# Minibinder designs against NusA

NusA is a bacterial transcription termination and antitermination protein. The site spans its N-terminal helix, a long helix rich in basic residues, and neighbouring strands and loops.

Target: MFIADINRVIEHVSRDKGIDRQTLIKAVEDALRSAAKKRFGNKVDIEIHYNPEVGEMEVFQFKEVSEEVIDPETQISLEEGRTLDPECEIGDSLGTKMDTSKFGRIAAQSAKQVIIQKMKDAERNAIYSNFIERKGEIINGIVQRVEKGDIVINLGQTEAILPSKEQIPKETYRRGDRIRAYIISVLQDSRGPQIIVSRTHPNFLVALLKTEVPEIAEGLVNIVASAREPGSRAKIAVSSGESSVDPVGACVGMKGSRIQNVVQELKGEKIDVISWHIDNVKFVCNALAPAEIKRVIMDEENRSMEVIVGDDFLSIAIGKRGQNVRLASKLTGWHLDVKSESQYNRGIKENYES

Starting binder, 80 residues: MELSLDPDRGELYLESRGRRWRRDLDFDDDLDDDELFDEFADAAFSLDDEVYEETGDDDDDADFLLNFFDAFWKYRAARR

In silico complex, binder last:
Amino acid sequence: MFIADINRVIEHVSRDKGIDRQTLIKAVEDALRSAAKKRFGNKVDIEIHYNPEVGEMEVFQFKEVSEEVIDPETQISLEEGRTLDPECEIGDSLGTKMDTSKFGRIAAQSAKQVIIQKMKDAERNAIYSNFIERKGEIINGIVQRVEKGDIVINLGQTEAILPSKEQIPKETYRRGDRIRAYIISVLQDSRGPQIIVSRTHPNFLVALLKTEVPEIAEGLVNIVASAREPGSRAKIAVSSGESSVDPVGACVGMKGSRIQNVVQELKGEKIDVISWHIDNVKFVCNALAPAEIKRVIMDEENRSMEVIVGDDFLSIAIGKRGQNVRLASKLTGWHLDVKSESQYNRGIKENYES
Amino acid sequence: MELSLDPDRGELYLESRGRRWRRDLDFDDDLDDDELFDEFADAAFSLDDEVYEETGDDDDDADFLLNFFDAFWKYRAARR
């Protein structure tokens, strides 16, 4: 027997790891088929089948019934064939159980190595199946190690990777630290951590708010848009179909209690909660708060707006290194050109005199 | 034939017919699970080959496979 009593292996791995029995059986069958083809050559027609009644793998060699047997590895005589199937005819394909004692030590070791790898691959596929439905969720884990700037996170069943570019700037982690992150990708066939996570993705902020604000989870408050500059500032646009619900107030909470929990998780990232509006001009004005907007000139064809603010509000509307206007532009989807009243009036005067 | 792991010593053992063979596991701490699996498998098969060379015994393949996964998961858990 090639791998006697393999049912114990199948049952143990299936029970302890929650891997589907048929997935394991197919993997072992494929591994044995590969090893058999390597030992006996690709032209020999070999099939491997798990027999559940005896808990063993059975190897069959298929031969064509031929009047003249030229190659006994692929052909069987009609006389000999009829001892197996009395109704067989020339040209039929007959399966005979192969004597597994013909496998040498090297073939046996190769088969064990392939079986072990296939069972590891089956575990990988099971992890994919479990986590692909959780793409877009927050996971909690413990930092296992830091590898060339990437953080590897222990999830219990598997590992996740938080790439350095998906980390909030200046945050640091050590082995044993607890960490929360957003699942952005689940890999099926690649080696290494199968779960790719982010702390910088805008939807991590959205997911955190959903956990803090029951009205979002219930659908009473909707997050319509979000934009982040991770570790520094973010804007979210919220709305409600219920007139009795204040969507901004629900997200902020009493004395900012709800939003502060998210700010703390994001290491002090400032979060502007913006009231969404169907009128794009009003939406942009809300997105640039607290700057007081004097006038907006909209160019729908180029999806751009010239936003005129009081001279005292120009710095606020633009923000440090343009951050406020950049986030408002990402949030609203409009290109925004912010000018002061003085700048605007100077431009009008120049055009009038031309 | 029984493959087993002492997680405190980082030693892999193979026992057969009242005799015991061992292999010290001294892998880098920064290996991911797949790299760790590869290194662990190499050590286990090296040990199995050593036993075969001394005894000619290769008839416990299912037990080897069964114990392999238990030992690997125990080793991986201990590396935490």
């Amino acid at each position: 027997m090639f791998i006697a009593d393999i049912n114990r292996v199948i049952e143990h791995v299936s029970r302890d790891k929650g891997i589907d029995r048929q997935t394991l059986i197919k993997a072992v069958e494929d591994a044995l088929r590969s090893a058999a083809k390597k030992r006996f050559g690709n032209k020999v027609d070999i099939e491997i089948h798990y027999n559940p009644e005896v808990g063993e793998m059975e190897v069959f060699q298929f031969k064509e019934v031929s009047e003249e047997v030229i190659d006994p590895e692929t052909q069987i005589s009609l006389e000999e064939g009829r001892t197996l199937d009395p109704e067989c005819e020339i040209g039929d394909s007959l399966g005979t159980k192969m004597d597994t004692s013909k496998f040498g030590r090297i073939a046996a070791q190769s088969a064990k190595q392939v079986i072990i790898q296939k069972m590891k691959d089956a575990e990988r596929n099971a992890i994919y199946s479990n986590f692909i439905e959780r793409k877009g969720e927050i996971i909690n884990g413990i930092v296992q190690r830091v590898e060339k700037g990437d953080i590897v996170i222990n999830l219990g069943q598997t590992e996740a990777i938080l790439p350095s570019k998906e980390q909030i700037p200046k945050e640091t982690y050590r082995r044993g630290d607890r960490i929360r992150a957003y699942i952005i990708s689940v890999l099926q066939d690649s080696r290494g951590p199968q779960i790719i996570v982010s702390r910088t993705h805008p939807n991590f902020l959205v997911a955190l708010l959903k956990t803090e604000v029951p009205e979002i989870a219930e659908g009473l408050v909707n997050i319509v848009a979000s934009a982040r500059e991770p570790g520094s500032r973010a804007k979210i646009a919220v709305s409600s179909g219920e007139s009795s619900v204040d969507p901004v107030g629900a997200c902020v909470g009493m004395k900012g209690s709800r939003i502060q929990n998210v700010v703390q998780e994001l290491k002090g990232e400032k979060i502007d909660v913006i009231s969404w509006h169907i009128d794009n001009v009003k939406f942009v004005c809300n997105a640039l708060a607290p700057a007081e907007i004097k006038r907006v000139i909209m160019d729908e064809e180029n999806r751009s707006m010239e936003v005129i603010v009081g001279d005292d509000f120009l710095s606020i509307a633009i923000g440090k290194r343009g951050q406020n206007v950049r986030l408002a532009s990402k949030l609203t989807g409009w290109h925004l050109d912010v000018k002061s009243e003085s700048q605007y009036n100077r431009g009008i005067k120049e055009n009038y005199e031309s | 034939m029984e493959l087993s792991l002492d997680p405190d010593r980082g030693e892999l053992y193979l026992e057969s017919r009242g005799r015991r063979w061992r292999r010290d596991l001294d892998f880098d701490d920064d290996l991911d699970d797949d790299e760790l699996f590869d290194e662990f498998a190499d050590a286990a098969f090296s040990l199995d080959d050593e036993v075969y060379e001394e005894t000619g015994d290769d008839d416990d393949d299912a037990d080897f496979l069964l114990n392999f996964f238990d030992a690997f998961w125990k080793y991986r858990a201990a590396r935490r």

All structures and effects come from computation, not experiment. Each design is compared with the parent, the best binder so far. Changed residues belong to the binder, and their contact partners to the target.

## 1. D30F+A43I

Loop residue Asp30 makes a backbone hydrogen bond to Arg145; Ala43 has no steady contact. The changes have a neutral predicted influence on binding. Phe30 packs on Arg145, perhaps an even trade for the hydrogen bond, and Ile43 remains unengaged.

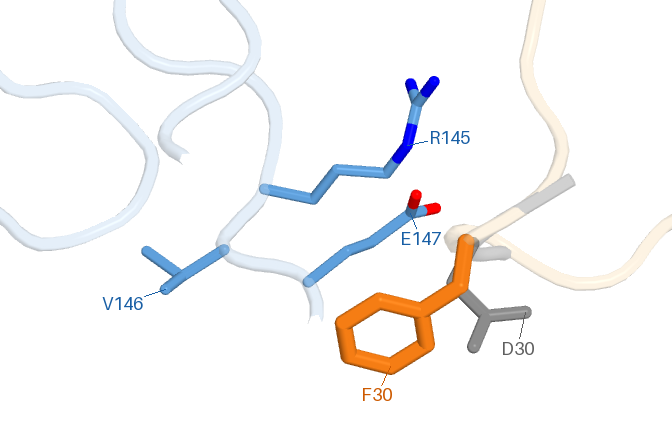
D30F near target Arg145, with the old side chain gray, the new one orange and target residues blue. Throughout, dashed lines are the polar contacts of just the one model drawn; the text counts only contacts that most of the models share.

## 2. D38Y+A62M

Asp38, in the binder's first helix, pairs with Arg191; Ala62, in the second, rests on Asp5. Predicted binding strength shrinks. Tyr38 hydrogen-bonds to Gln117 and Met62 reaches Val9. The lost salt bridge or the added bulk could be responsible.

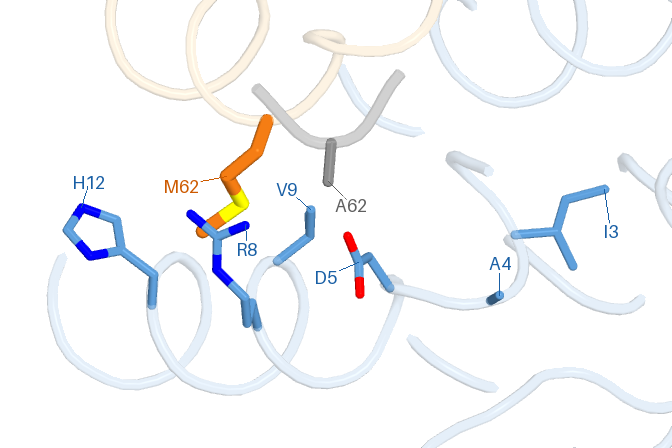
A62M beside target Asp5, Arg8 and Val9.

## 3. D33Y+D49E

In the first helix, Asp33 lies against the like-charged Glu159, while Asp49 binds Arg105 and Gln109. Modelled binding stays about level. Tyr33 packs on Lys120 and Arg124, and Glu49 keeps the Arg105 salt bridge. Binder Asp38 loses Arg191 as binder Asp32 gains it, so the shifts may cancel.

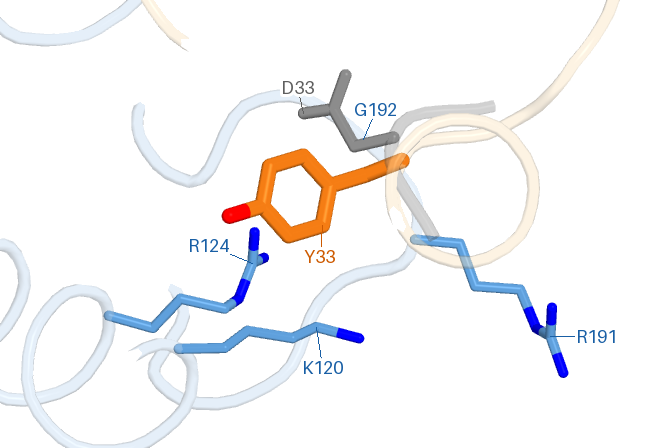
D33Y near target Lys120, Arg124 and Arg191, with the old binder laid onto the new pose.

## 4. F37D+Y52L

Two first-helix aromatics change: Phe37 lies on Ile116 and Lys120, and Tyr52 on Arg105. The predicted association is far weaker than the parent's, and no reliable complex emerges. Losing ring packing and putting a charge beside Ile116 are plausible causes.

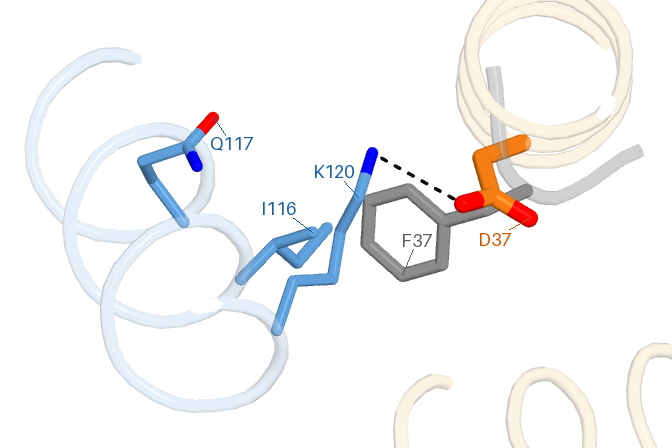
F37D beside target Ile116, Gln117 and Lys120.

## 5. D49F+A62V

Asp49 bonds with Arg105 and Gln109, and Ala62 touches Asp5. The prediction marks this as probably a worse binder. Val62 adds contact with Phe2, but Phe49 finds no lasting partner. Losing the acid likely hurts, although both designs that enlarge Ala62 also fall behind.

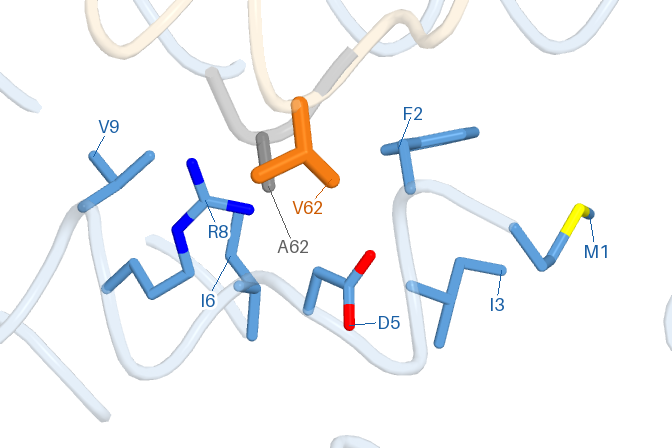
A62V beside target Phe2, Asp5 and Val9.

## 6. D32F+D49E

Loop residue Asp32 only grazes Arg145, Glu159, Gly192 and Pro193; Asp49 binds Arg105 and Gln109. The changes are predicted to favor binding, and both carry forward into the new parent. Phe32 packs on Glu159, Gly192 and Pro193, while Glu49 retains Arg105. The ring likely helps by covering surface that the acid left open, though neither change is tested alone.

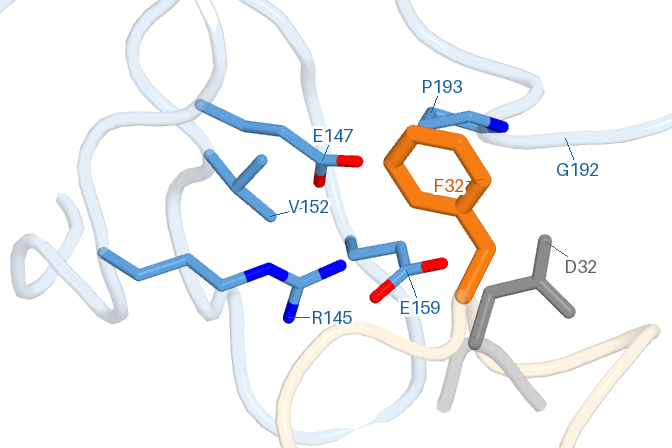
D32F beside target Glu159, Gly192 and Pro193.

## 7. D33Y+D48N

Asp33 now has a backbone hydrogen bond to Glu159. Asp48, in the first helix, forms salt bridges with Arg105 and Lys112. Computed binding strength shrinks sharply. Tyr33 hardly reaches the target, and Asn48 offers only hydrogen bonds. Neutralizing an acid between two bases is probably costly, but Tyr33, tolerated in design 3, may fit this parent less well.

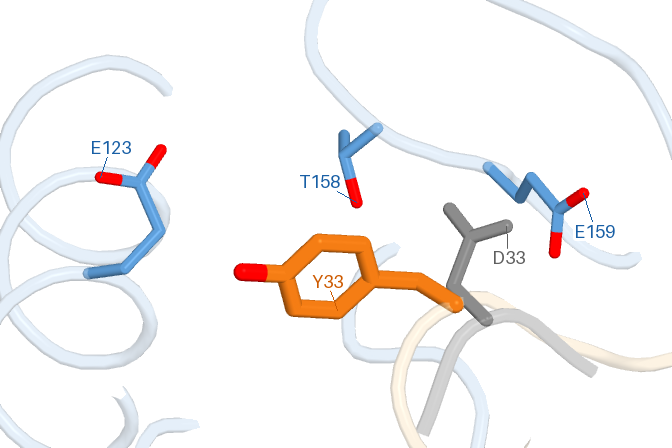
D33Y near target Glu123, Thr158 and Glu159.

## 8. F45L+F69M

Phe45, in the first helix, covers Lys112, Gln113 and Ile116; Phe69, in the second, meets Lys17, Met119 and Glu123. Predicted binding goes up, making this the parent. Leu45 touches only Ile116, and Met69 keeps the same partners. Binder Phe68 gains Met119 and binder Glu49 gains Gln109, so slimmer side chains may let the helices settle better.

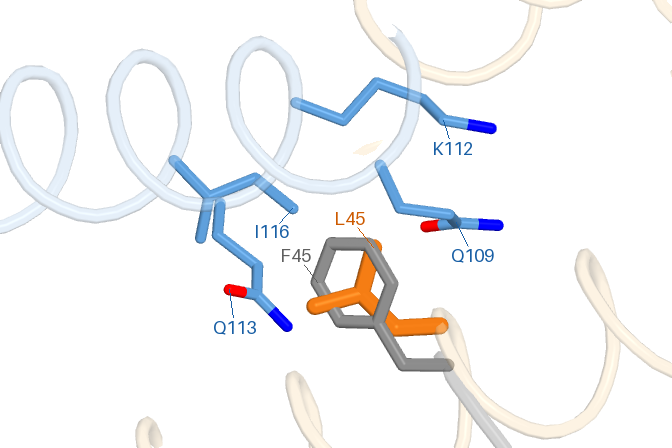
F45L beside target Lys112, Gln113 and Ile116.

## 9. F37E+L65V

Phe37 rests on Ile116 and Lys120. Leu65, in the second helix, sits among Phe2, Val9, Lys112, Ile115 and Ile116. The modelled association is weaker than the parent's. Both replacements lose Ile116, and Glu37 approaches the like-charged Glu123. Uncovering that hydrophobic surface likely hurts.

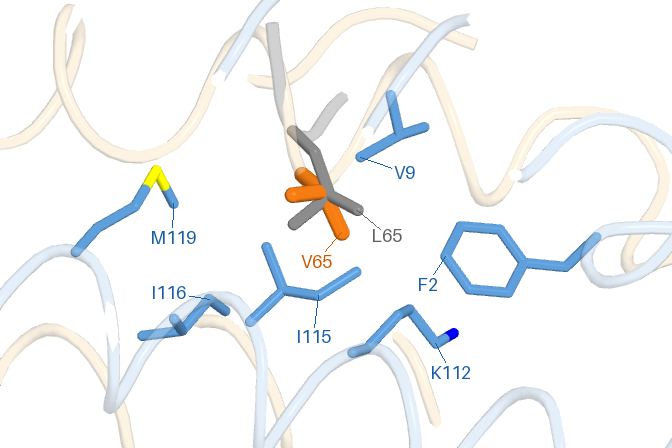
L65V among target Val9, Ile115 and Ile116.

## 10. F37Y+A41S

Phe37 packs on Ile116 and Lys120; Ala41, a helical turn away, brushes Ile116. This is probably a neutral change for predicted binding. Tyr37 preserves the packing and hydrogen-bonds to the Ile116 backbone, while Ser41 stays marginal. Keeping the ring appears sufficient here.

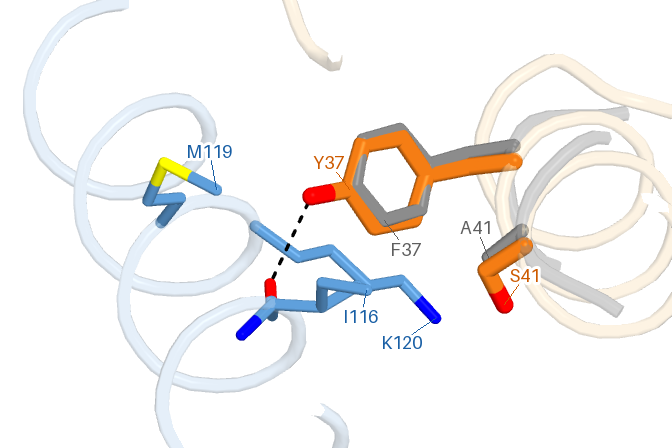
F37Y+A41S beside target Ile116, Met119 and Lys120.

## 11. F32N+D48E

Phe32 covers Val152, Glu159, Gly192 and Pro193 in the parent, and Asp48 pairs with Arg105 and Lys112. The changes are predicted to disfavor binding. Glu48 keeps both salt bridges and adds Gln109, whereas Asn32 only skims the surface. The missing ring is the likelier cause.

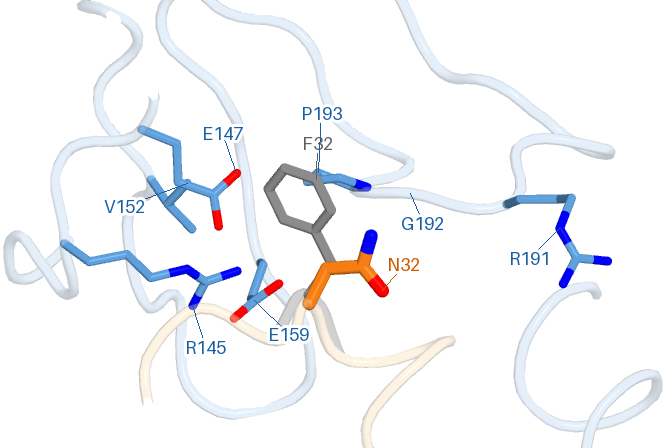
F32N near target Val152, Glu159 and Pro193.

## 12. F37Y+A41G

Phe37 lies on Ile116 and Lys120, with Ala41 just touching Ile116. Predicted binding strength shrinks greatly, and the binder has no dependable placement. Only Gly41 distinguishes this from design 10. Glycine's flexibility may destabilize the first helix.

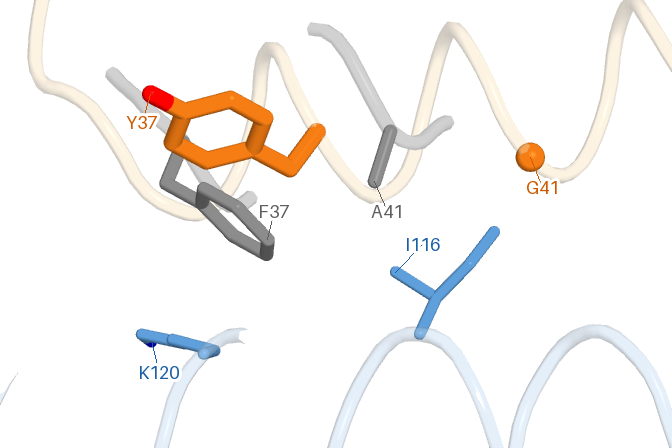
F37Y+A41G near target Ile116 and Lys120, with the variant laid onto the earlier design's pose.

## 13. F32D+F37D

Phe32 covers the patch around Pro193, and Phe37 lies on Ile116 and Lys120. Computed binding goes down steeply. Both aspartates make only glancing contact, and several nearby backbone hydrogen bonds disappear. Extra negative charge apparently cannot replace ring packing, even beside basic residues.

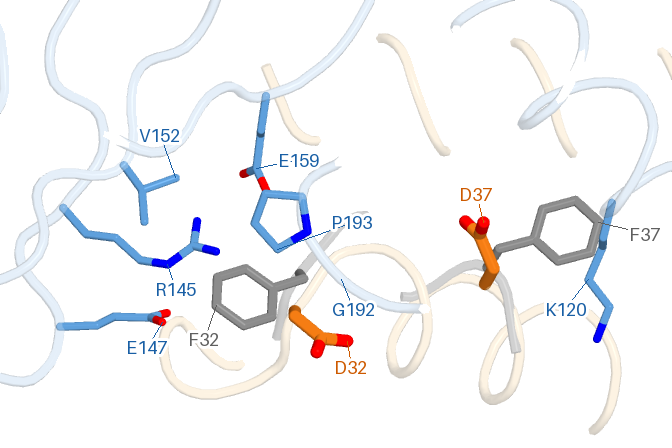
F32D+F37D near target Lys120, Glu159 and Pro193.

## 14. R79Y+R80S

At the binder's C-terminus, Arg79 grazes Gln144 and Arg175. Arg80 touches Gln144 and pairs with Glu159, close to the like-charged Arg145. The predicted association is about as strong as the parent's. Tyr79 stays peripheral, and Ser80 makes a backbone hydrogen bond to Arg175. Losing both an attraction and a repulsion may balance out.

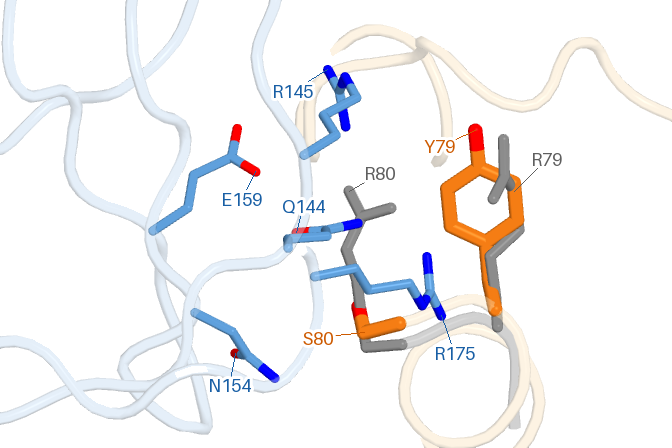
R79Y+R80S near target Gln144, Glu159 and Arg175.

## 15. D63G+L65F

In the second helix, Asp63 pairs with Arg8, and Leu65 sits in the cluster around Val9 and Ile116. The model suggests a probably neutral change. Gly63 gives up the salt bridge. Phe65 keeps Val9, Lys112 and Ile115, and binder Phe64 picks up Ile116, which may compensate.

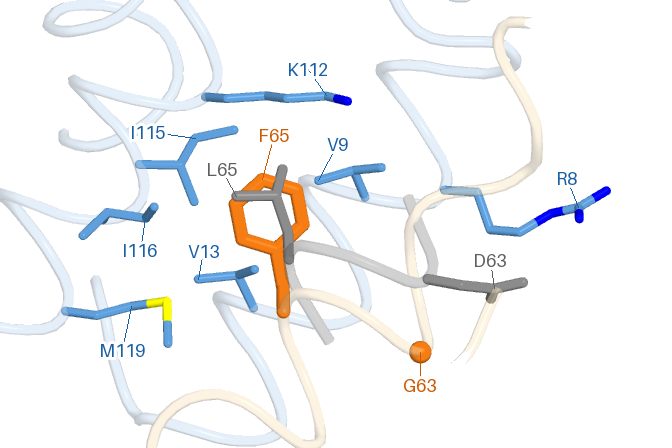
D63G+L65F beside target Arg8, Val9 and Ile115.

## 16. F37Y+F64M

Phe37 contacts Ile116 and Lys120; Phe64, in the second helix, leans on Lys112. The predicted influence on binding is neutral. Tyr37 keeps its packing and hydrogen-bonds to both partners' backbones. Met64 scarcely reaches Lys112, but binder Leu45 now does, perhaps filling in.

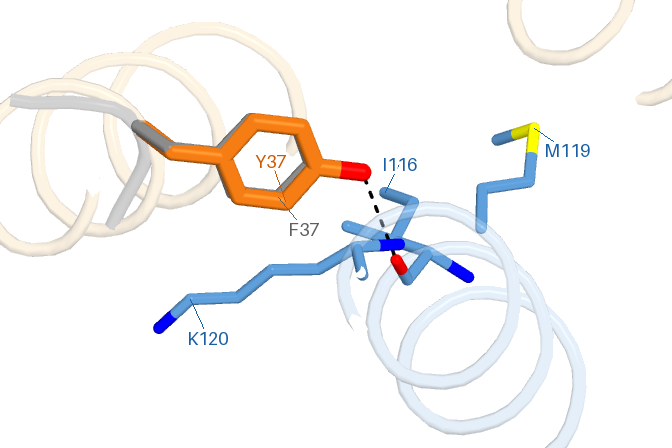
F37Y beside target Ile116, Met119 and Lys120.

## 17. F37L+F68Y

Phe37 packs on Ile116 and Lys120, and second-helix Phe68 on Ile116 and Met119. Predicted binding strength shrinks markedly. Leu37 loses Ile116, and Tyr68 loses Met119. The shorter reach of leucine, a poorly accommodated hydroxyl, or both could explain it.

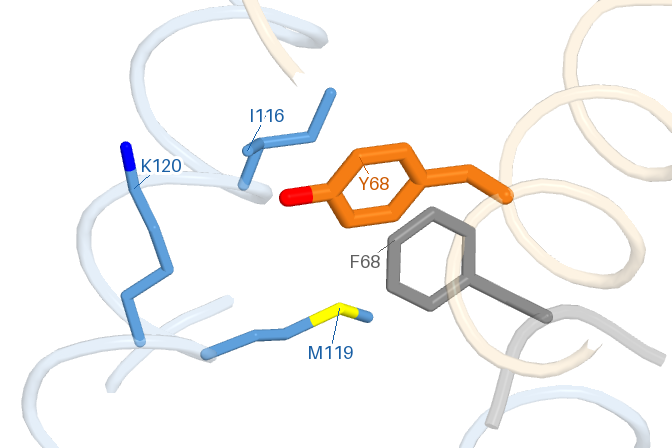
F68Y beside target Ile116, Met119 and Lys120.

## The best design

Design 8, carrying D32F+F45L+D49E+F69M, is predicted to bind better than the start, with a confidently modelled interface.

Sequence: MELSLDPDRGELYLESRGRRWRRDLDFDDDLFDDELFDEFADAALSLDEEVYEETGDDDDDADFLLNFMDAFWKYRAARR

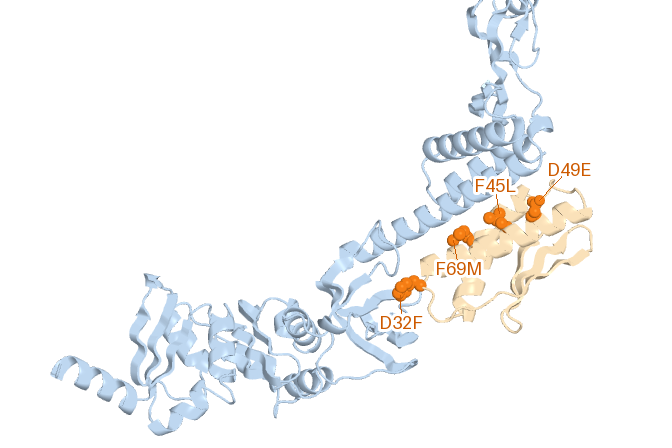
The final complex, with the target pale blue, the binder pale orange and side chains that differ from the start as orange spheres.

## What the target wants

The predictions favor a hydrophobic centre on target Ile116 and Met119. On the binder, that means an aromatic ring at 37, Phe at 68, Leu or Phe at 65, and the pairing of Leu45 with Met69. Binder Phe32 adds a second patch over target Val152, Gly192 and Pro193. Acids at binder positions 48 and 49 suit target Arg105 and Lys112, while binder positions 63, 64, 79 and 80 appear more tolerant.

The predictions argue against small polar residues at binder position 32, acids or leucine at 37, glycine at 41, uncharged residues at 48 or 49, and added bulk at 62. Changes come in pairs throughout, so most of these preferences remain inferences.